How does a small protein grip a site made mostly of loops, where greasy side chains lie among charged groups and exposed backbone? It has to cover the nonpolar surface while replacing the hydrogen bonds that any buried polar group would have made with water. Here a 93-residue minibinder faces that problem on a DUF1499 domain-containing protein from the PVC group of bacteria. Every structure and change in binding described is a prediction, not a measurement.

The target sequence: MCAQTFNSSRGVGLHDGRLTPCPSSPNCVCSQDADAAHAIAPLAFRGTAADAMRVLKQVLAGQPRVRVISETPNYLHAEFRTPLCRFVDDVEFLVMESEHVIHVRSASRVGYSDLGTNRRRVEALRREFAAVNR

The starting binder: DENRKKFIEVMKKLKEKIEKKFGAEASYKLKENDGFFMVTFKLPPELINFLDDIVEIIEKHVNIEEMMIFVEGDTIRIMFAVRKDEKFPKHFQ

Here is the predicted structure of the unmutated complex.
């Protein structure tokens, strides 16, 4: 069942040009959140937003069980699926060219705690993105 | 097969450790697929404030591949998976 109605009620998408703040559960990280439990570093880039999006898509294409759901010139939403428990994590990217970062939100659709899976995923994606950077 | 028997022994020890430490009943179900043991522990809701401690105990017994915790009504469910082909848990012996 969609847990977005409770602590993730704002769900996937942009609200006033920003990613949705994480709910109180620890199975969410977001680079636009300030509290230590949910905060995480964004993906830094140089160059244009278009170049940043191209590299991001390259990194995502190398990941298992990822599906890009929607995309605009500065926003991308992907689903990551687990092979055994059939959990879906929503990972969103918002390119802010003026800041030269891609803000990121990674959140489980259901449950309370993911044992740090969303945080580790974002950290790994940031490292891969940096490695592919020109 | 032998790995399955060993895993069941680890799960029995894990259940006992959780029950003893928190003075509460725990039960679990074990399922398998093509590469994983899949476990669901059911715990009473009183243990909500001890979830970090419980996860630590689990991590001392097995290498968790993935996990999700659900808090629903009168139960806590901890669902986790362990690879069948990895070296066995940290404290198996």
């Amino acid at each position: 069942m969609c847990a977005q109605t409770f602590n993730s009620s704002r769900g996937v998408g942009l609200h006033d040009g920003r990613l949705t703040p994480c709910p109180s559960s620890p199975n969410c990280v977001c680079s636009q959140d300030a509290d230590a439990a949910h905060a995480i570093a964004p993906l830094a880039f140089r160059g244009t937003a278009a170049d940043a999006m191209r590299v991001l898509k390259q990194v995502l294409a190398g990941q298992p069980r990822v599906r890009v759901i929607s995309e605009t010139p500065n926003y991308l939403h992907a689903e990551f699926r687990t092979p055994l428990c059939r959990f879906v994590d929503d990972v969103e990217f918002l390119v802010m060219e003026s800041e030269h970062v891609i803000h990121v939100r990674s959140a489980s659709r259901v449950g309370y705690s993911d044992l740090g899976t969303n945080r580790r995923r974002v950290e790994a994606l940031r490292r891969e993105f940096a490695a592919v950077n020109r | 097969d032998e790995n399955r028997k060993k895993f069941i022994e680890v799960m029995k020890k894990l259940k006992e450790k959780i029950e003893k430490k928190f003075g509460a009943e725990a039960s679990y179900k074990l399922k398998e697929n093509d590469g994983f043991f899949m476990v669901t522990f059911k715990l009473p809701p009183e243990l909500i404030n001890f979830l970090d401690d419980i996860v630590e105990i689990i991590e001392k017994h097995v290498n968790i591949e993935e996990m999700m915790i659900f808090v629903e009504g009168d139960t806590i469910r901890i669902m986790f998976a362990v690879r069948k082909d990895e070296k066995f848990p940290k404290h198996f012996q």

The binder's third strand runs along the site, with its Ile69 forming backbone hydrogen bonds to the target's Tyr112 and Ser113. Its second and fourth strands meet the target's Leu84, and its second helix meets the target's Tyr112 and Leu115. This binder is the first working design, and each step is made on, and compared with, the best design so far.

What happens with Glu66His and Phe70Leu, both on the third strand? The variant is predicted to bind more weakly and is set aside. Glu66 had hydrogen-bonded to the target's Thr82, while Phe70 lay against the target's Phe87, Val110 and Gly111. The variant cannot be placed reliably on the target, and either substitution could be responsible.

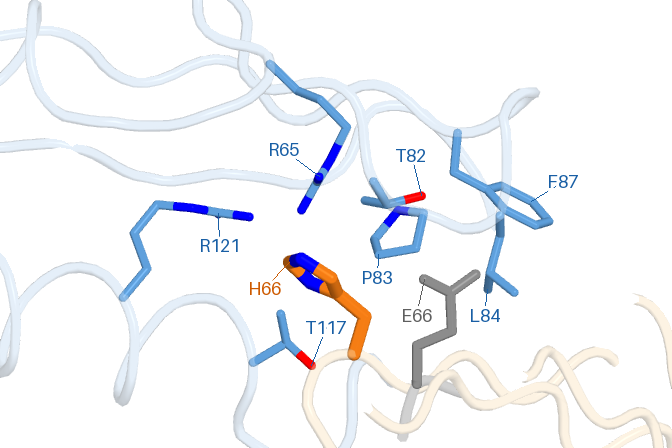
Glu66His, with the old side chain in gray, the new one in orange and target residues, including Thr82, Leu84 and Phe87, in blue. Dashes in these pictures mark polar contacts in a single prediction; some don't hold up in repeat predictions, and the text doesn't count them.

How about Asn33Ser on the first strand with Val71Leu on the third? Predicted binding is about the same, so the working design stays. Asn33 only grazed the target's Leu84, and Val71 rested against the target's Tyr112. Both substitutions are chemically mild, but the modelled complex is too uncertain to show how they fit.

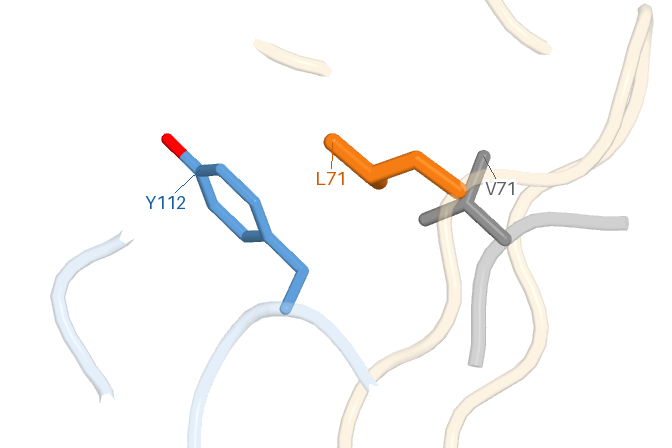
Val71Leu beside the target's Tyr112.

What does Phe36Tyr do on the second strand? It is disfavored by the calculation and dropped. Phe36 lay against the target's Leu84, and tyrosine adds only a hydroxyl to that ring. That polar tip may be awkward beside a leucine, though there is no dependable structure to confirm it.

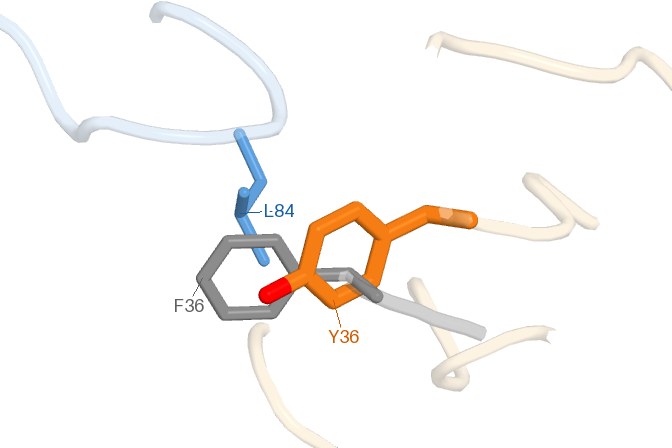
Phe36Tyr beside the target's Leu84.

Does Met79Leu, on the fourth strand, make a difference? The calculation finds little, and methionine stays. Leucine touches the target's Phe87 as methionine did, so one nonpolar side chain seems to stand in for another. Elsewhere, Glu66 gains contact with the target's Pro83, while Met38 loses the target's Leu84.

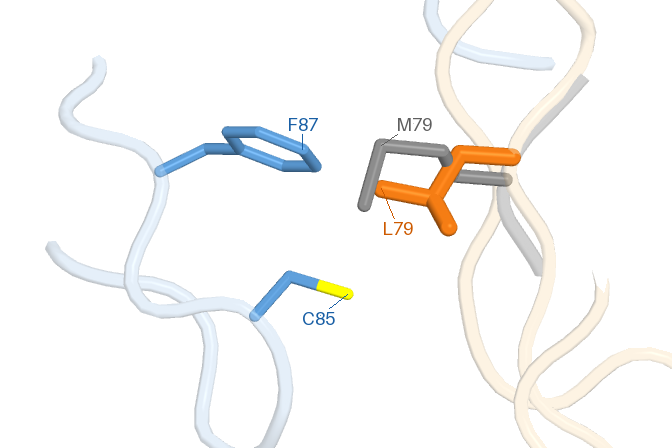
Met79Leu with the target's Cys85 and Phe87.

What follows from Ile64Val, in a loop, together with Glu66Gln? This is expected to be a weaker binder and is not kept. Ile64 had scarcely reached the target's Leu115, whereas Glu66 engaged the target's Thr82 and Leu84. Glutamine keeps glutamate's shape without its charge, making the charge a suspect, but the substitutions come together and their new contacts are uncertain.

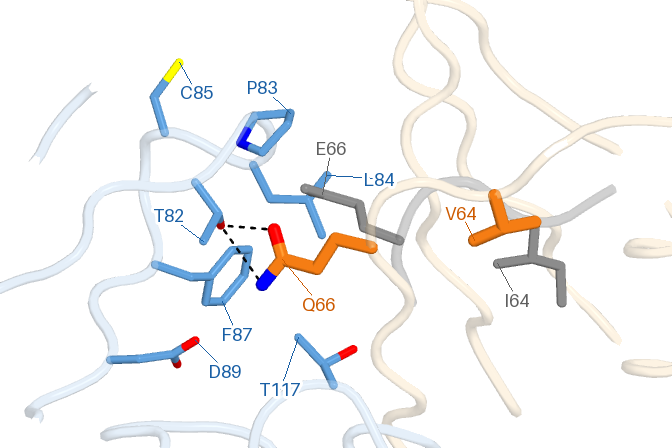
Glu66Gln and Ile64Val, with target residues including Thr82, Pro83 and Leu84.

And Phe36Gly with Met38Lys, both on the second strand? Binding is predicted to be roughly unchanged, and neither is adopted. Both original side chains leaned on the target's Leu84; glycine hardly reaches it, and lysine meets the target's Cys85 instead. Phe70 also loses the target's Phe87. However, the binder's Glu65 and Glu66 pick up the target's Leu84 and Pro83, respectively, which may compensate.

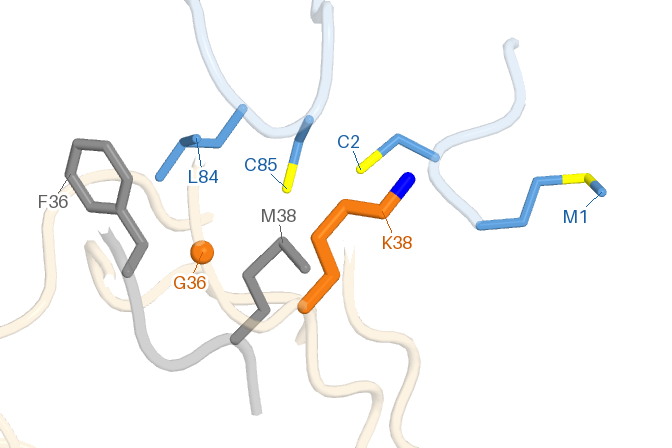
Met38Lys and Phe36Gly, with target residues including Leu84 and Cys85.

Where do Met68Ala on the third strand and Ala81Leu on the fourth lead? The calculation disfavors the pair, so it is discarded. Met68 spanned the target's Phe87, Gly111 and Asp114, and Ala81 sat against the target's Leu84. Shortening one could leave a gap and enlarging the other could cause crowding, but no trustworthy model distinguishes these possibilities.

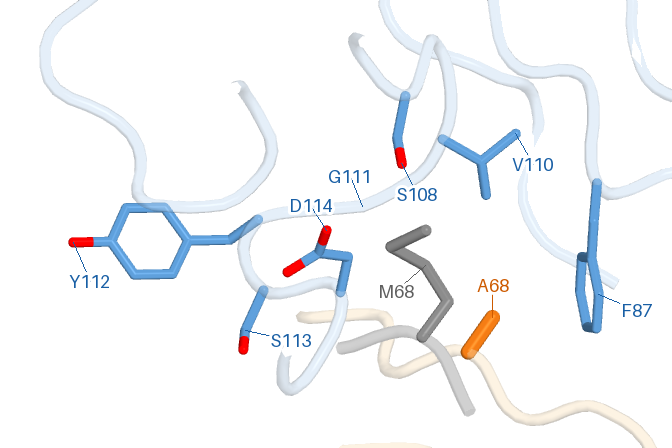
Met68Ala among target residues including Phe87, Gly111 and Asp114.

What comes of Ile69Ala, in the third strand? The variant is predicted to bind far more tightly and becomes the working design. The backbone hydrogen bonds to the target's Tyr112 and Ser113 survive, while the residue's packing shifts from the target's Ser113 to its Leu115. The binder's Ile48 now reaches the target's Tyr112, and Leu51 reaches the target's Leu115. A plausible reading is that a methyl group lets the surfaces settle together where branched isoleucine held them apart.

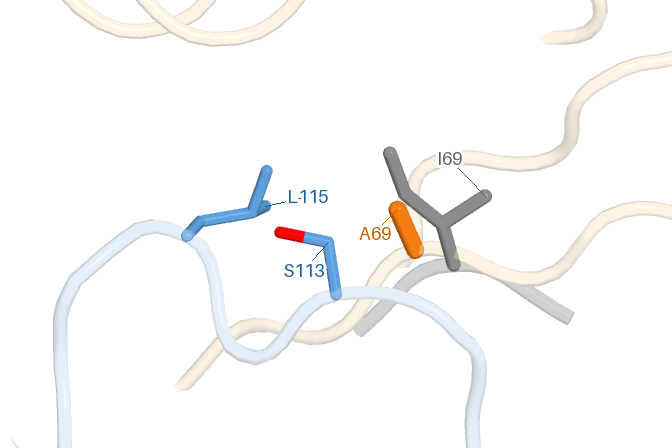
Ile69Ala with the target's Ser113 and Leu115.

How does Glu65Phe, earlier in that strand, fare? It is expected to give a much weaker binder and is rejected. Glu65 only brushed the target's Pro83, and the variant has no reliable placement, so the contacts do not explain so large an effect.

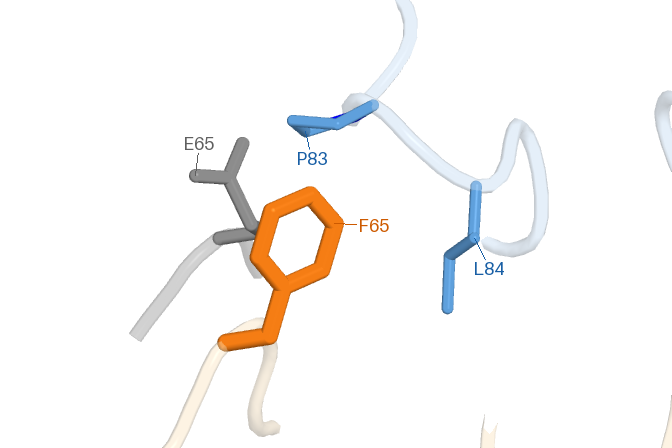
Glu65Phe near the target's Pro83 and Leu84.

What about Asn33Gly with Met67Val, on the first and third strands? The pair is favored by the calculation, and both enter the working design. Position 33 gives up its faint contact with the target's Leu84. Valine keeps methionine's contact with the target's Leu115, although Leu51 loses its own. Valine's preference for strands may help, but the contacts offer no clear cause, and neither substitution is tested alone.

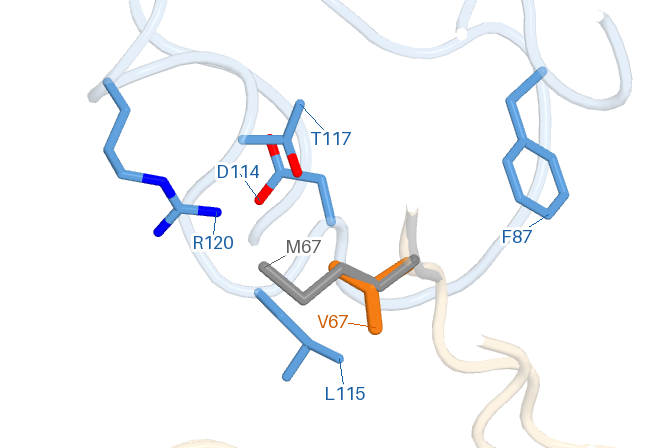
Met67Val with target residues including Asp114, Leu115 and Thr117.

Suppose the step is Val55Tyr on the second helix with Arg77Lys on the fourth strand: what then? The result is expected to be a stronger binder, and both are carried forward. Tyrosine keeps valine's contact with the target's Leu115 and extends to the target's Arg120, lying against it and forming a hydrogen bond. A ring with a polar tip suits such mixed neighbors. Position 77 has no lasting target contact before or after, so tyrosine is the likelier contributor, though this step cannot prove it.

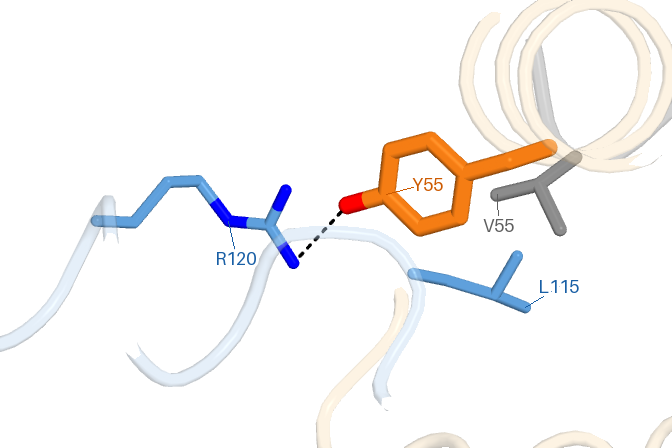
Val55Tyr with the target's Leu115 and Arg120.

What is the effect of Glu66Trp alone? The variant is predicted to bind far more weakly, so glutamate stays. In the working design, Glu66 by now hydrogen-bonds to the target's Thr82 and Leu84 backbone and forms a salt bridge with the target's Arg86. Tryptophan touches the target's Thr82 and Phe87 but makes none of those polar links. Phe36 also loses the target's Leu84, and Met68 the target's Phe87. New contacts elsewhere, including a backbone hydrogen bond from Val67 to the target's Thr117, apparently cannot replace what the carboxylate supplied.

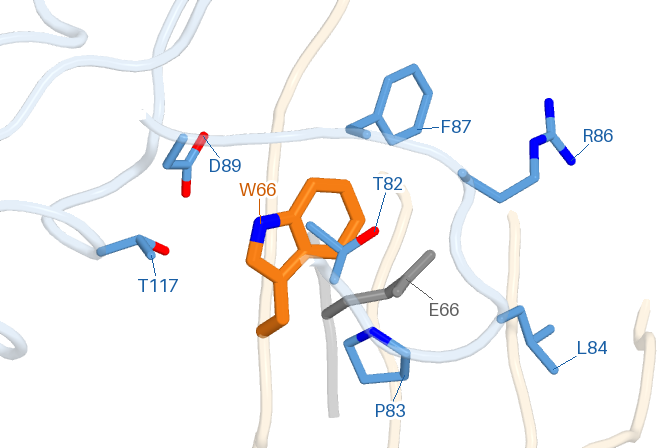
Glu66Trp among target residues including Thr82, Leu84, Arg86 and Phe87.

How does Met79Leu behave in the present working design? Again the calculation is essentially indifferent, and methionine is retained. Met79 now only skims the target's Arg86 and Phe87, while leucine makes fuller contact with that phenylalanine. This extra packing seems to count for little.

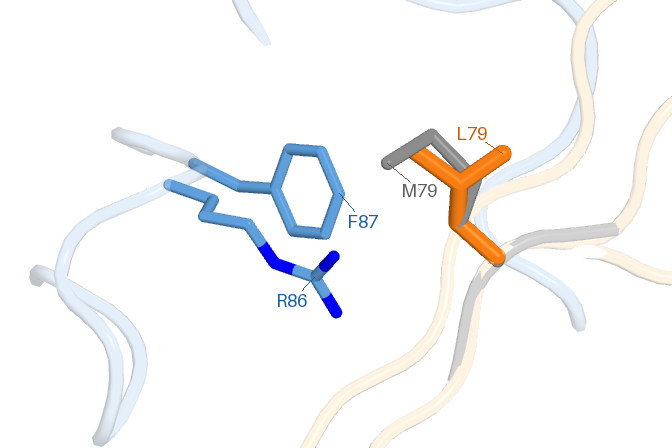
Met79Leu with the target's Arg86 and Phe87.

What do Phe36Ile and Ala81Thr do together? They are strongly disfavored by the calculation and left behind. Phe36 covered the target's Pro83 and Leu84, and Ala81 touched the same leucine. Both replacements branch close to the backbone and might crowd it, but the variant's position on the target is too doubtful to say.

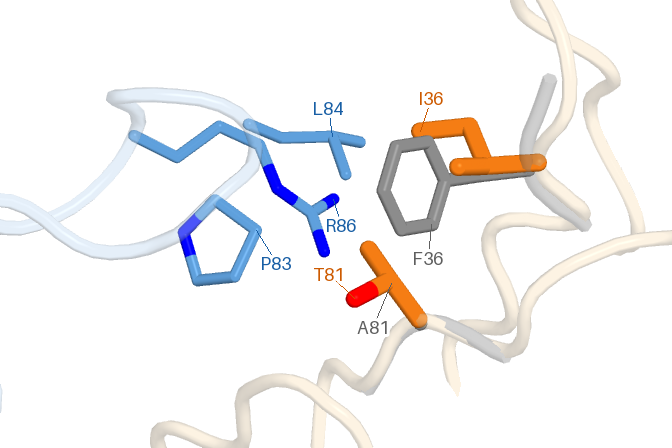
Phe36Ile and Ala81Thr, laid onto the earlier design's pose, with the target's Pro83, Leu84 and Arg86.

And if Phe36Met is paired with Tyr55Glu? A much weaker binder is expected, and the working design stands. Methionine keeps the target's Leu84 but not its Pro83. Glutamate keeps the target's Leu115 but loses both the contact and the hydrogen bond with the target's Arg120, so an opposite charge does not guarantee a salt bridge. Glu66 also packs less against the target's Arg86. Any of these losses may contribute.

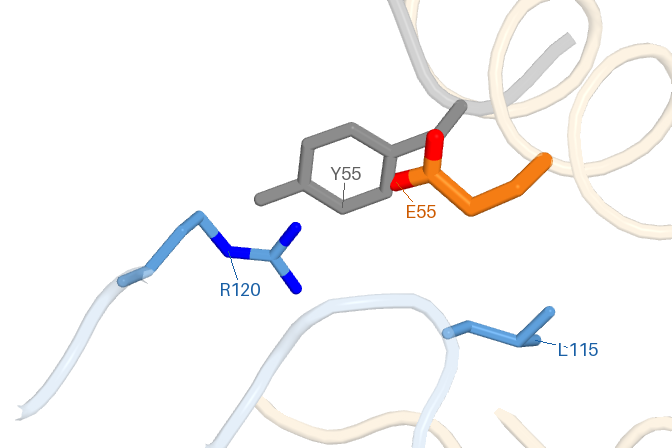
Tyr55Glu with the target's Leu115 and Arg120.

What results from Asp52Phe on the second helix with Phe70Gly? This variant is predicted to bind much more weakly and is not kept. The new phenylalanine meets the target's Leu115 and Gly116, where aspartate only grazed the leucine. Glycine, however, gives up the target's Phe87, Val110 and Gly111 and merely brushes its Tyr112. Glu66 loses its salt bridge to the target's Arg86, though it gains a hydrogen bond to the target's Cys85 backbone. Removing a ring and loosening the strand may outweigh the gains.

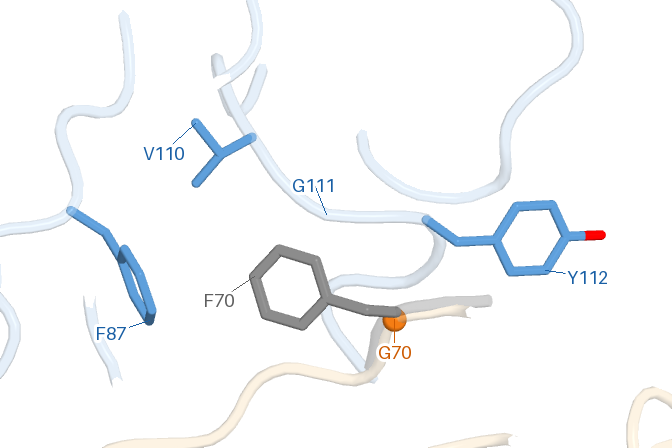
Phe70Gly with the target's Phe87, Val110, Gly111 and Tyr112.

How do Phe36Leu and the loop substitution Ile48Met compare with the working design? They are disfavored by the calculation, and neither is retained. Methionine preserves isoleucine's contact with the target's Tyr112. Leucine holds the target's Leu84 but misses its Pro83, and Glu66 again packs less against the target's Arg86. Reduced coverage of that loop is a possible cause, although an earlier design tolerated glycine at position 36 alongside Met38Lys.

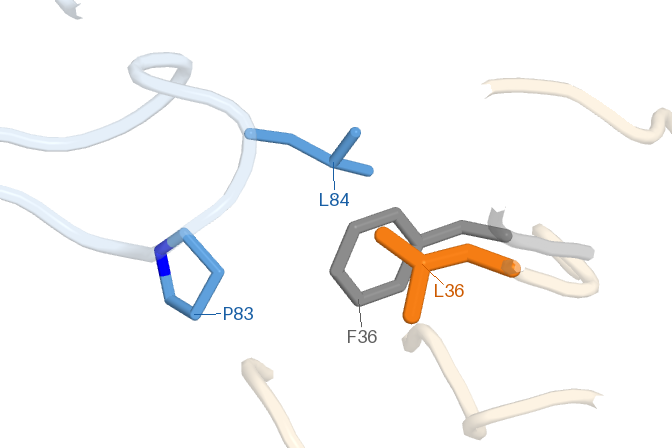
Phe36Leu with the target's Pro83 and Leu84.

What about Phe36Lys with Met68Phe? The pair is predicted to bind far more weakly and is discarded. Lysine brings a charge to where Phe36 covered the target's Pro83 and Leu84, and a rigid ring replaces the flexible methionine that fitted against the target's Phe87, Gly111 and Asp114. Either could be disruptive, but the new contacts cannot be modelled with confidence.

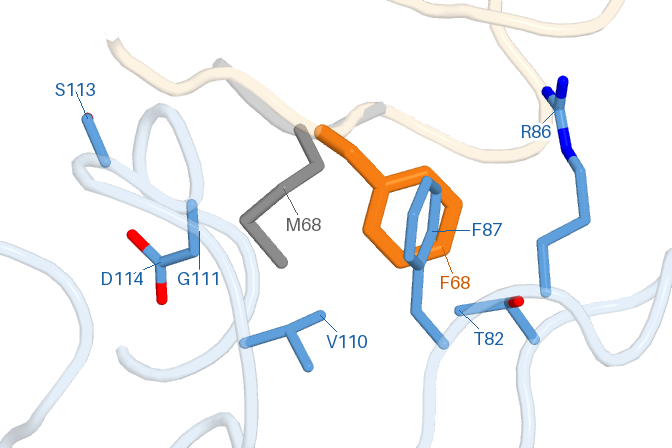
Met68Phe, laid onto the earlier design's pose, with target residues including Phe87, Gly111 and Asp114.

The best design overall therefore carries Asn33Gly, Val55Tyr, Met67Val, Ile69Ala and Arg77Lys. It is predicted to bind far more tightly than the starting binder, and its interface is modelled with confidence.

Its sequence: DENRKKFIEVMKKLKEKIEKKFGAEASYKLKEGDGFFMVTFKLPPELINFLDDIYEIIEKHVNIEEVMAFVEGDTIKIMFAVRKDEKFPKHFQ

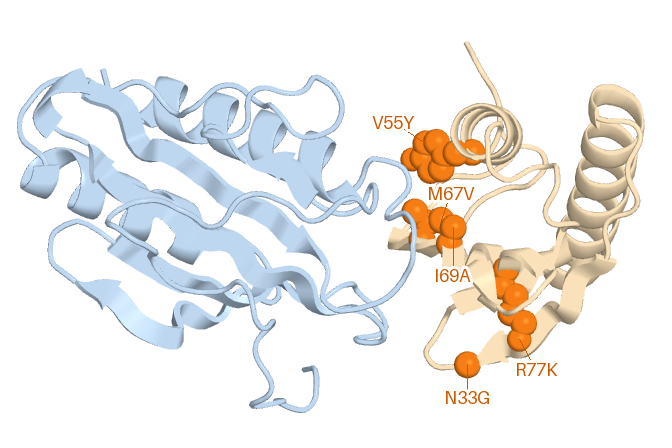
The whole final complex, with the target in pale blue, the binder in pale orange and side chains that differ from the start as orange spheres.

So what does this target want from a binder? The predictions favor a strand whose backbone pairs with the target's Tyr112 and Ser113, with a small alanine at binder position 69, the one gain traced to a single substitution. Around it they favor nonpolar side chains: Val67 against the target's Leu115, Met68 and Phe70 over the target's Phe87 and Gly111, and Ile48, Leu51 and Val71 around the target's Tyr112.

On the flanks, they favor glutamate at binder position 66 for the target's Thr82 and Arg86, and probably tyrosine at 55 to span the target's Leu115 and Arg120. Phe36, Met38 and Ala81 cover the target's Leu84, while position 79 accepts methionine or leucine. The calculations argue against tryptophan at 66, phenylalanine at 65 and tyrosine at 36. Less certainly, because those substitutions come in pairs, they also argue against other replacements for Glu66, shrinking Phe70, replacing Met68, enlarging Ala81 and putting glutamate at 55.